The surface covered by this nanobody lay on a bacterial SRPBCC family protein, where largely nonpolar strands were bordered by loops and a helix.

Target sequence: MNSKTLACVVSAPKEKVFRYLSNIENLPKWATEFCHELKVVDGKYKVLTCPAAGNMEVFFRIQADEKTGVIDMLAGPTEDQMAVFPTRVVELPGGSSAFIFTMFQPPGLPDEQFQAQYESLKKEFENLEREFGQK

Starting nanobody: QVQLQESGGGLVQAGGSLRLSCAASGSTIANAAVGWYRQAPGKQREFVAISMFFGVESAGSVKGRFTISRDNAKNTVYLQMNSLEPEDTAVYYCNVIIDFVKYWGQGTQVTVSA

A model of the two together, with the target as the first chain:
């Protein structure tokens, strides 16, 4: 199983970066290759995905723990079948932070499609760098 | 106009395997969500597996036995079904989501005998 990890370093304290990313209402502001629209249906968050992410409606949920900086992002076609995207915000010297995001290539996903997913995440990380300032 | 054609169904003994294919025409399936559903007689159509841009998911009842895959160059979706059980007997439908529209195939029958 192939994996790719992206990280960006931003000029902001961990608490500020964690709160921004763990607040689902901010998803459309930074996840611009994935989230075309965030909406609430029957008290549940759903994402209408962008063309690069298949133009579909998915359930979306965030499970976050501020003590560890872990932010698990969950997306899927049903509430019971969700892919998990493990992420973490870590503190760095000088009032900086890193955001770390690991992707996995599931069986049956073509290599070129997995590479496109990686390129999309790279573009989204540019939004985070603009939001907080790059070191 | 998007059209989907399933094939590869048939009769198989319990414990056997089948590979279903779904050929798409009228649009590319690259980046599209592609999936398989099934309907047994007298039951509602139920989710089997989906391949999305960002992940692959399967119903709990088929996890570890069924694998969805795709060949974007052939514009084709597959379902590898292993360790088949009589409870897997159903008509299997592929679907593709293109521009928020779900397209369905005509279905292919899978029958698993004891």
């Amino acid at each position: 199983m192939n994996s790719k990890t992206l990280a960006c370093v931003v000029s902001a304290p961990k608490e500020k970066v964690f709160r921004y990313l763990s607040n689902i209402e901010n998803l459309p502001k930074w996840a611009t290759e994935f989230c075309h629209e965030l909406k609430v249906v029957d008290g549940k968050y759903k994402v209408l995905t962008c063309p690069a992410a298949g133009n579909m409606e998915v359930f979306f949920r965030i499970q976050a723990d501020e003590k560890t900086g872990v932010i698990d992002m969950l997306a899927g076609p049903t509430e019971d079948q969700m892919a998990v995207f493990p992420t973490r915000v870590v503190e760095l010297p000088g009032g900086s932070s890193a955001f770390i995001f690991t992707m996995f290539q599931p069986p049956g996903l073509p290599d070129e499609q997995f590479q496109a997913q990686y390129e999309s995440l790279k573009k989204e990380f540019e939004n985070l760098e603009r939001e907080f300032g790059q070191k | 106009q998007v059209q989907l054609q399933e094939s590869g169904g048939g009769l198989v003994q319990a414990g056997g395997s089948l590979r279903l294919s779904c050929a798409a025409s009228g649009s590319t399936i690259a980046n599209a969500a592609v999936g398989w559903y099934r309907q047994a007689p007298g039951k509602q159509r139920e989710f089997v597996a989906i391949s999305m841009f960002f992940g692959v998911e399967s119903a709990g009842s088929v996890k570890g036995r069924f694998t969805i895959s795709r060949d974007n160059a052939k514009n084709t979706v597959y379902l590898q079904m292993n360790s088949l059980e009589p409870e897997d007997t159903a008509v299997y439908y592929c679907n593709v989501i293109i521009d928020f529209v779900k397209y369905w195939g005509q279905g292919t029958q899978v029958t698993v005998s004891a």

Residues are numbered sequentially along each chain, not by an antibody scheme. All structures and outcomes were computed rather than measured, with each effect judged by comparing predicted interfaces.

At the outset, the binder's CDR2 placed F54 against target F34, V58, A75 and F85, while CDR3 met the target around L48, N55 and M56. Each variant was made from the best design so far, called the parent, and every edit refers to the binder.

The first variant combined M52L in CDR2 with F100Y in CDR3 and ranked far worse. M52 had rested on target M56 and P77, and F100 on target L48, N55 and M56. Both edits were conservative, yet no reliable pose emerged, leaving no contacts to explain the loss.

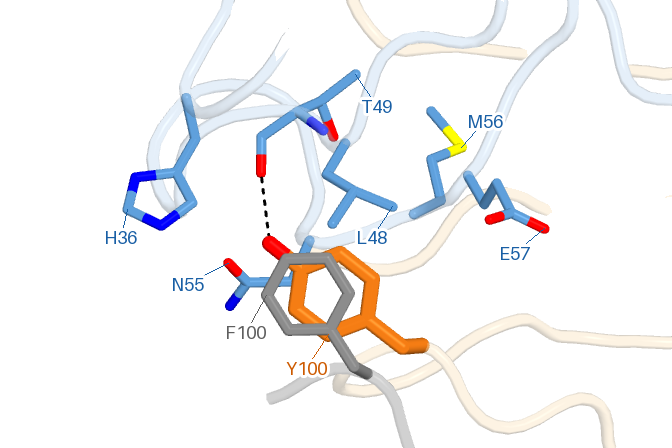
F100Y near target L48, N55 and M56, with the old side chain gray, the new one orange and target residues blue. Each close-up shows one of several predicted models, with close polar atoms joined by dashes; the description keeps to bonds found in a majority of the models.

A32L in CDR1, with D99P and F100W in CDR3, was predicted to be strongly deleterious. A32 had made no steady contact, whereas D99 had hydrogen-bonded to target N55. Proline lacks that carboxylate and restricts the backbone, which may have disturbed CDR3, but the model could not place this variant with confidence.

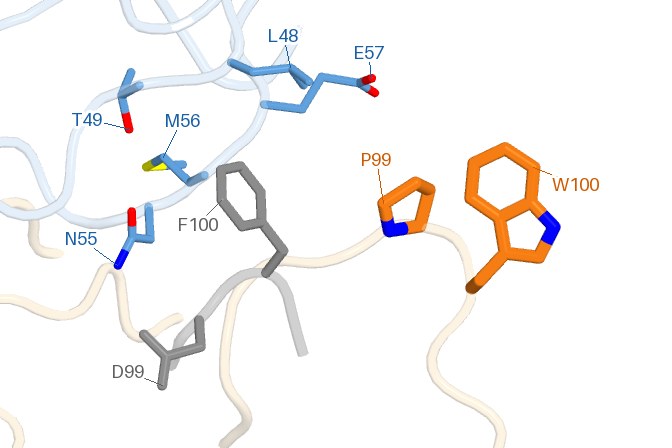
F100W and D99P near target L48, N55 and M56, with the variant laid onto the parent's pose.

The CDR2 edits M52L, F54W and G55M came out ahead in the prediction. L52 kept the methionine's partners. W54 retained the phenylalanine's hydrophobic contacts and added a hydrogen bond to the target A75 backbone, as an indole NH can. Where glycine had only grazed target P106, M55 lay across target P77, Q81, M82 and A83. These additions plausibly outweighed a few contacts lost elsewhere, and the variant became the parent.

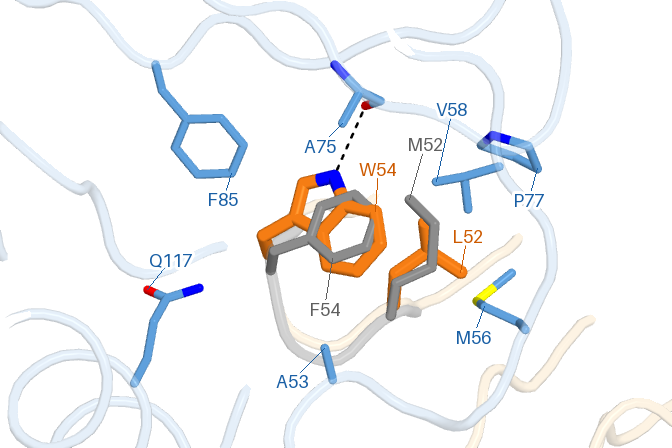
F54W and M52L among target M56, V58, A75, P77 and F85.

W54F with M55L was inferior by the score. F54 lost the hydrogen bond and exchanged target F34 and V58 for G76 and A83, while L55 reached only target Q81 and A83. The smaller ring and shorter, branched chain seemed to fill this region less well.

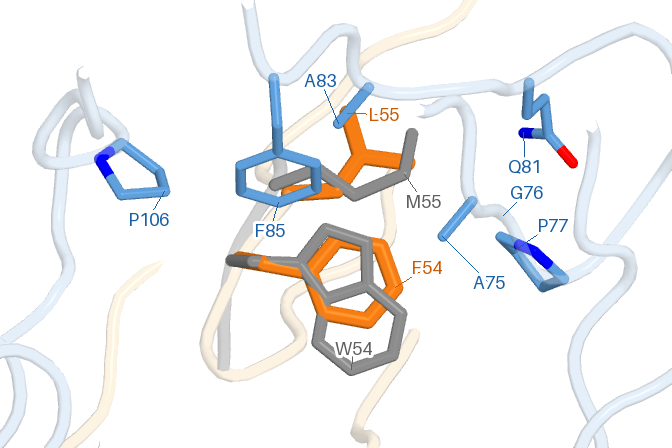
W54F and M55L near target A75, Q81, A83 and F85.

In CDR3, D99T and F100L together ranked far worse. T99 no longer engaged target N55, and L100 touched only target L48, giving up the packing on N55 and M56 and a backbone hydrogen bond with N55. The loop had apparently lost most of its grip, and W54's bond to target A75 also disappeared.

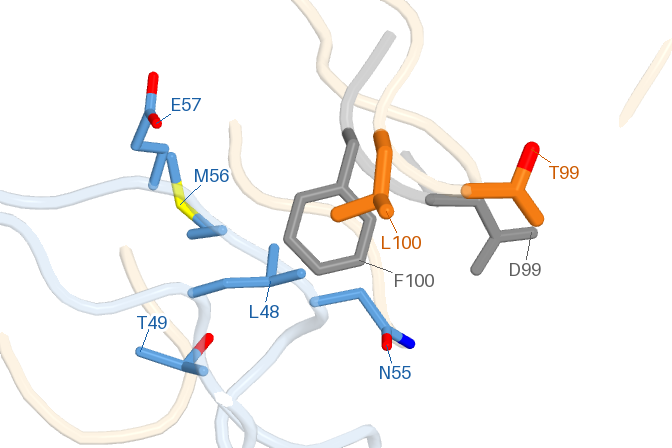
F100L and D99T near target L48, N55 and M56.

The CDR2 pair L52R and F53T fell far behind in the prediction. L52 had packed against target M56 and P77, and F53 against target A53 and Q117. No dependable pose remained, though a charge between methionine and proline side chains would probably be costly to bury.

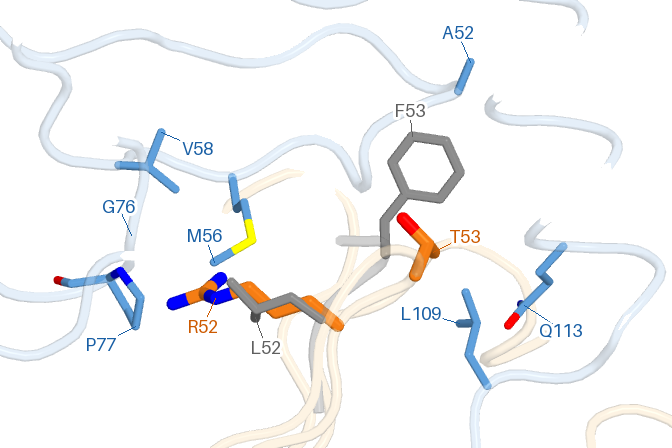
L52R and F53T near target A52, M56 and P77, with the variant laid onto the parent's pose.

I50E with F53L, also in CDR2, was markedly inferior by the score. I50 had leaned on target P77, whose ring offers a carboxylate no partner, and leucine removed the aromatic ring beside target A53 and Q117. With the pose uncertain, neither edit could be singled out.

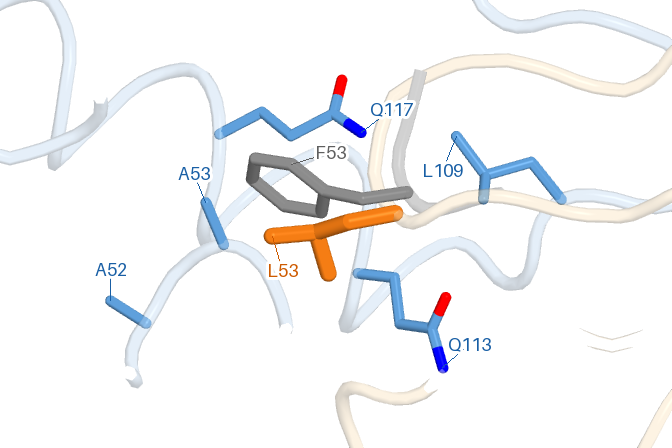
F53L near target A52, A53 and Q117.

A variant carrying L52S, F53Y and F100Y ranked worse. Y53 hydrogen-bonded to the target A52 backbone, and Y100 reached target H36 and P51 but lost M56 and the backbone bond with N55. The small, polar S52 left target P77 and scarcely met M56, while W54 and M55 lost some of their contacts. Poorer central packing may have outweighed the gains at the edges.

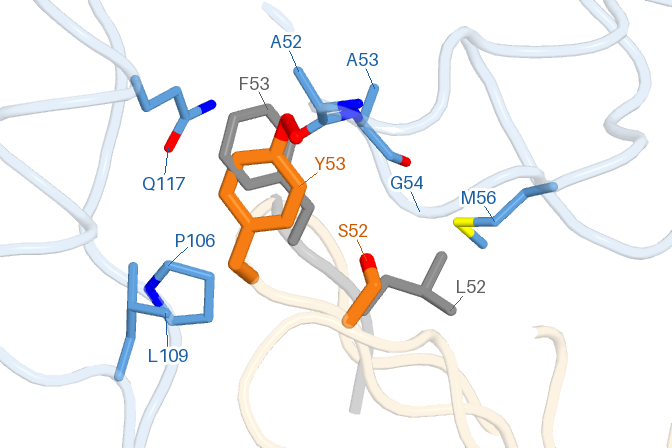
F53Y and L52S near target A52, A53, M56 and Q117.

F53P with F100Y was predicted to be beneficial. P53 gave up the phenylalanine's packing but kept the backbone hydrogen bond to target Q117, and may have stiffened CDR2. Y100 preserved its predecessor's contacts and added a hydrogen bond to the target T49 backbone, presumably through its hydroxyl. Both edits were carried forward. F100Y had already appeared in two losing variants, so its companions evidently mattered.

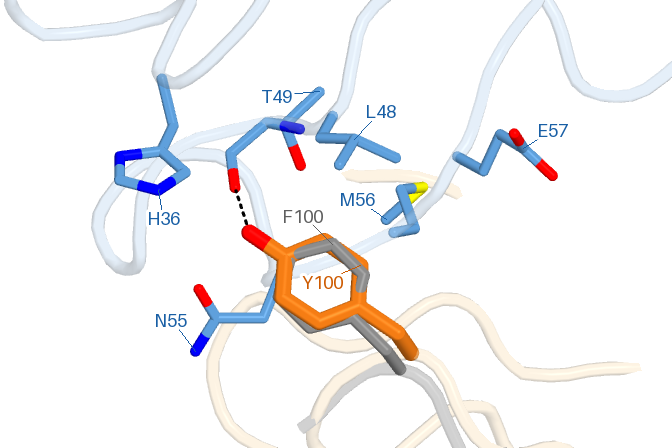
F100Y near target L48, T49, N55 and M56.

The CDR2 edits P53Y and V56M came out far behind. Y53 packed on target A52, A53 and Q117 and bonded to the Q113 backbone, while M56 added target G108 to the valine's P106 and P107. However, W54 lost its bond to target A75, and M55 its contact with target Q81. The added bulk may have shifted the loop.

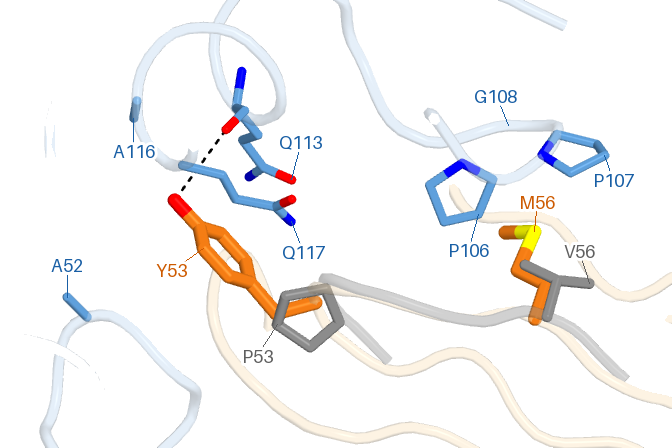
P53Y and V56M near target A52, P106, P107, Q113 and Q117.

L52M with E57Y, again in CDR2, proved inferior by the score. M52 kept target M56 but not P77. Whereas E57 had only packed on target Q81, Y57 also met G76 and P77 and bonded to the A75 and G76 backbone. It may have competed with W54, whose bond to target A75 vanished, as did the hydrogen bonds of P53 and D99.

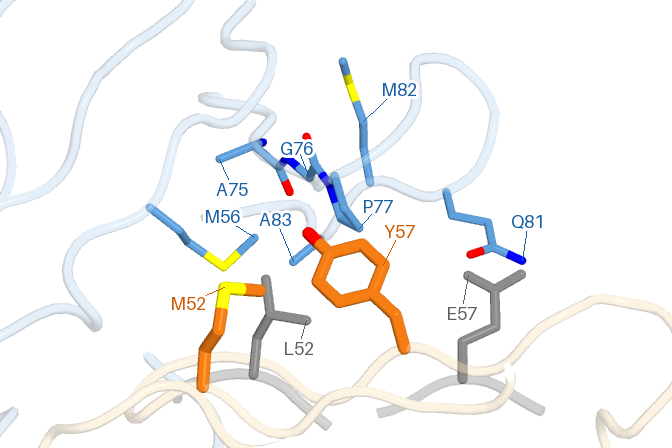
L52M and E57Y near target M56, A75, G76, P77 and Q81.

Three phenylalanines, introduced by P53F, W54F and Y100F, were predicted to be deleterious. F53 packed on target F34, A53 and Q117, but the hydrogen bonds from all three positions to target Q117, A75 and T49 were gone. Hydrophobic rings alone seemed a poor substitute for packing combined with polar anchoring.

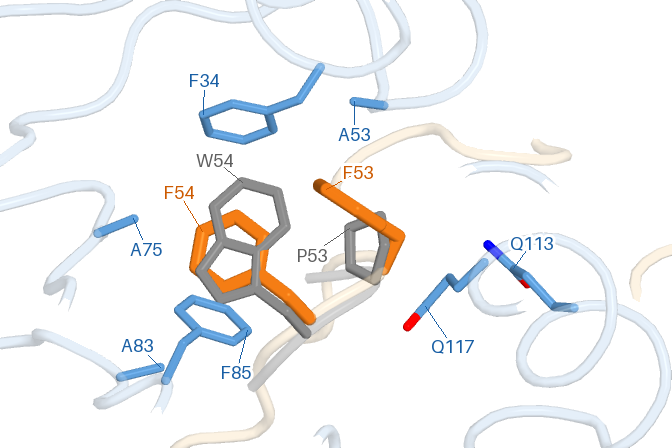
W54F and P53F near target F34, A75, F85 and Q117.

N31Q in CDR1 with D99Y in CDR3 ranked worse. N31 had touched target A52 and hydrogen-bonded to Q113 and the P51 backbone. The binder now adopted a different pose, with Q31 at target P77 and Q81, and Y99 had no lasting contact in place of the bond to target N55. The original polar residues may have helped set the orientation.

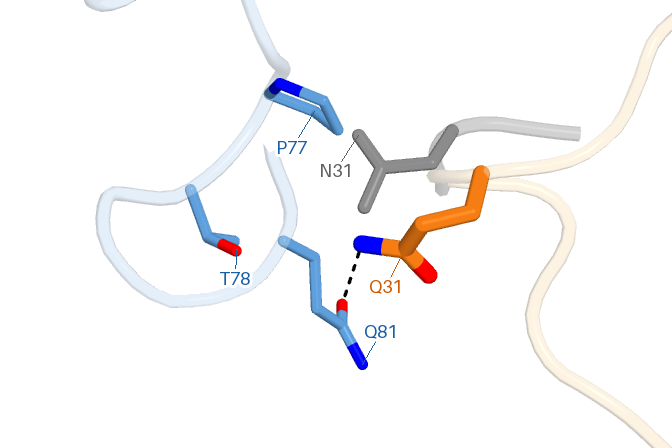
N31Q near target P77, T78 and Q81, with the parent laid onto the new pose.

E57D and S58Y in CDR2 were together superior by the score. The shorter D57 hydrogen-bonded to target Q81, where glutamate had merely packed, suggesting a better-placed carboxylate. Neither serine nor tyrosine at 58 made steady contact, so any contribution there was unexplained. This variant became the parent.

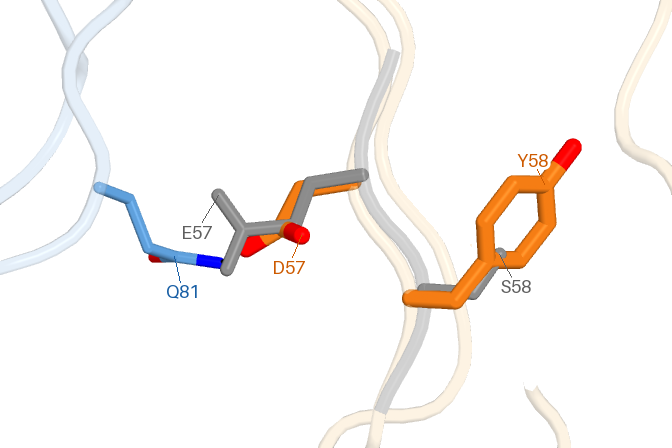
E57D and S58Y, with target Q81.

P53T with D57A came out behind. T53 packed on target Q117 and A57 on target Q81, in each case replacing a hydrogen bond, and N31 traded its bond to target P51 for one with G54. Light packing apparently did not compensate at these polar sites.

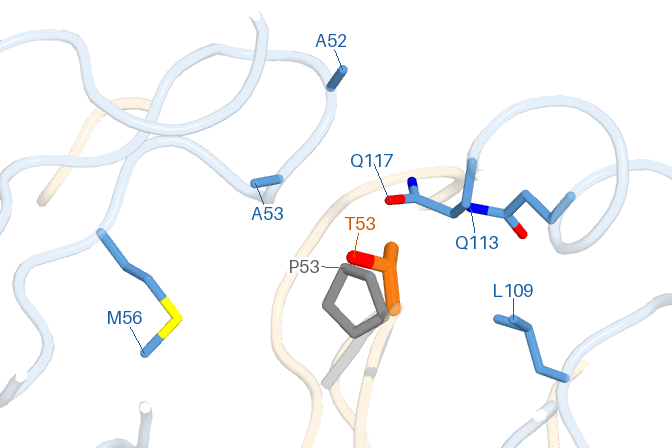
P53T near target A53, Q113 and Q117.

The combination of L52F, D99Y and Y100N ranked far worse. F52 added target V58, but Y99 only packed on target N55 instead of bonding to it. N100 kept the backbone bond with N55 and found target E57, yet lost L48 and T49. Removing the ring and the carboxylate from CDR3 was a plausible cause.

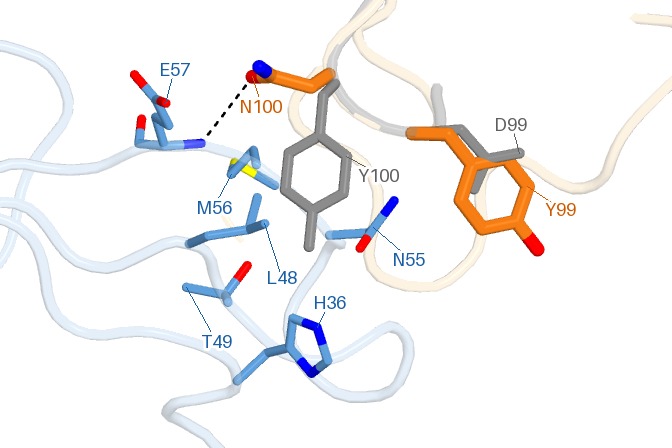
Y100N and D99Y near target L48, T49, N55 and E57.

N31L with D57K was predicted to be highly deleterious. Lacking an amide, L31 only packed on target Q113, without the asparagine's hydrogen bonds. The longer, oppositely charged K57 bonded to the target D80 backbone instead of Q81. Framework contacts with target P110 and Q113 also disappeared, suggesting a wider disturbance.

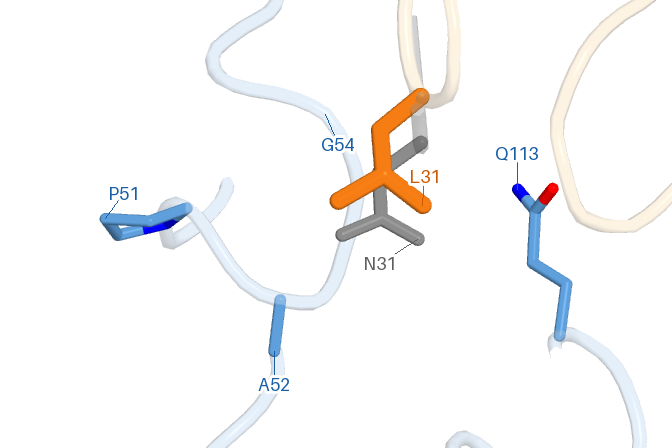
N31L near target P51, A52 and Q113.

L52F with M55V was much inferior by the score and gave no trustworthy pose. Both original residues had touched target P77. A bulkier ring at 52 might have crowded that site, and valine was probably too short to span target P77, Q81, M82 and A83 as methionine had.

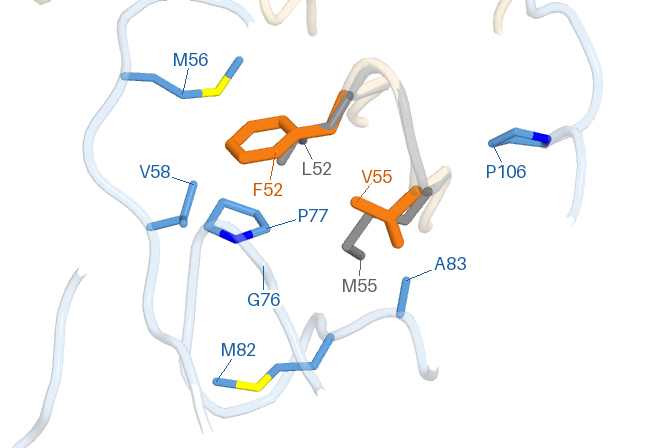
M55V and L52F near target M56, P77, M82 and A83.

The best design was therefore the one produced by E57D and S58Y. It carried M52L, F53P, F54W, G55M, E57D, S58Y and F100Y, had a confidently predicted interface, and ranked far better than the start.

Final nanobody: QVQLQESGGGLVQAGGSLRLSCAASGSTIANAAVGWYRQAPGKQREFVAISLPWMVDYAGSVKGRFTISRDNAKNTVYLQMNSLEPEDTAVYYCNVIIDYVKYWGQGTQVTVSA

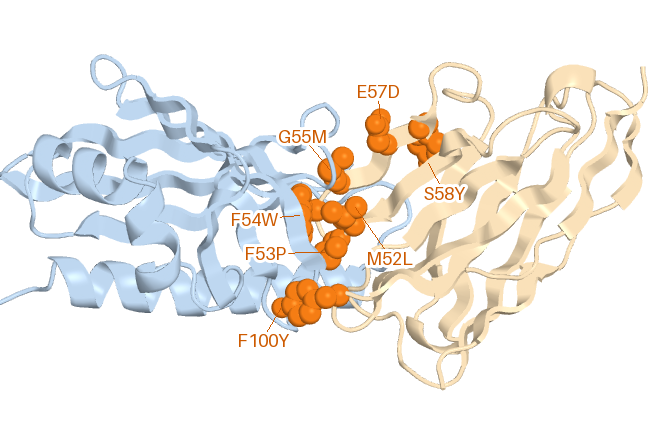
The whole final complex, with the target pale blue, the binder pale orange and side chains that differ from the start as orange spheres.

Because edits always came in groups, individual preferences remained inferences. The predictions favored a hydrophobic CDR2 center, with I50 and L52 against target P77, a flexible methionine at 55, and tryptophan at 54 packing on target F34, V58, A75 and F85 while bonding to the backbone. In CDR3 they favored tyrosine at 100, covering target L48 and M56 and reaching T49. Around these, they favored compact hydrogen-bonding partners: N31 for target P51 and Q113, D57 for target Q81, D99 for target N55, and the backbone of P53 for target Q117. They disfavored charges at 50 and 52, shorter side chains at 55, loss of the ring at 100, and extra bulk that gained contacts at the expense of existing hydrogen bonds.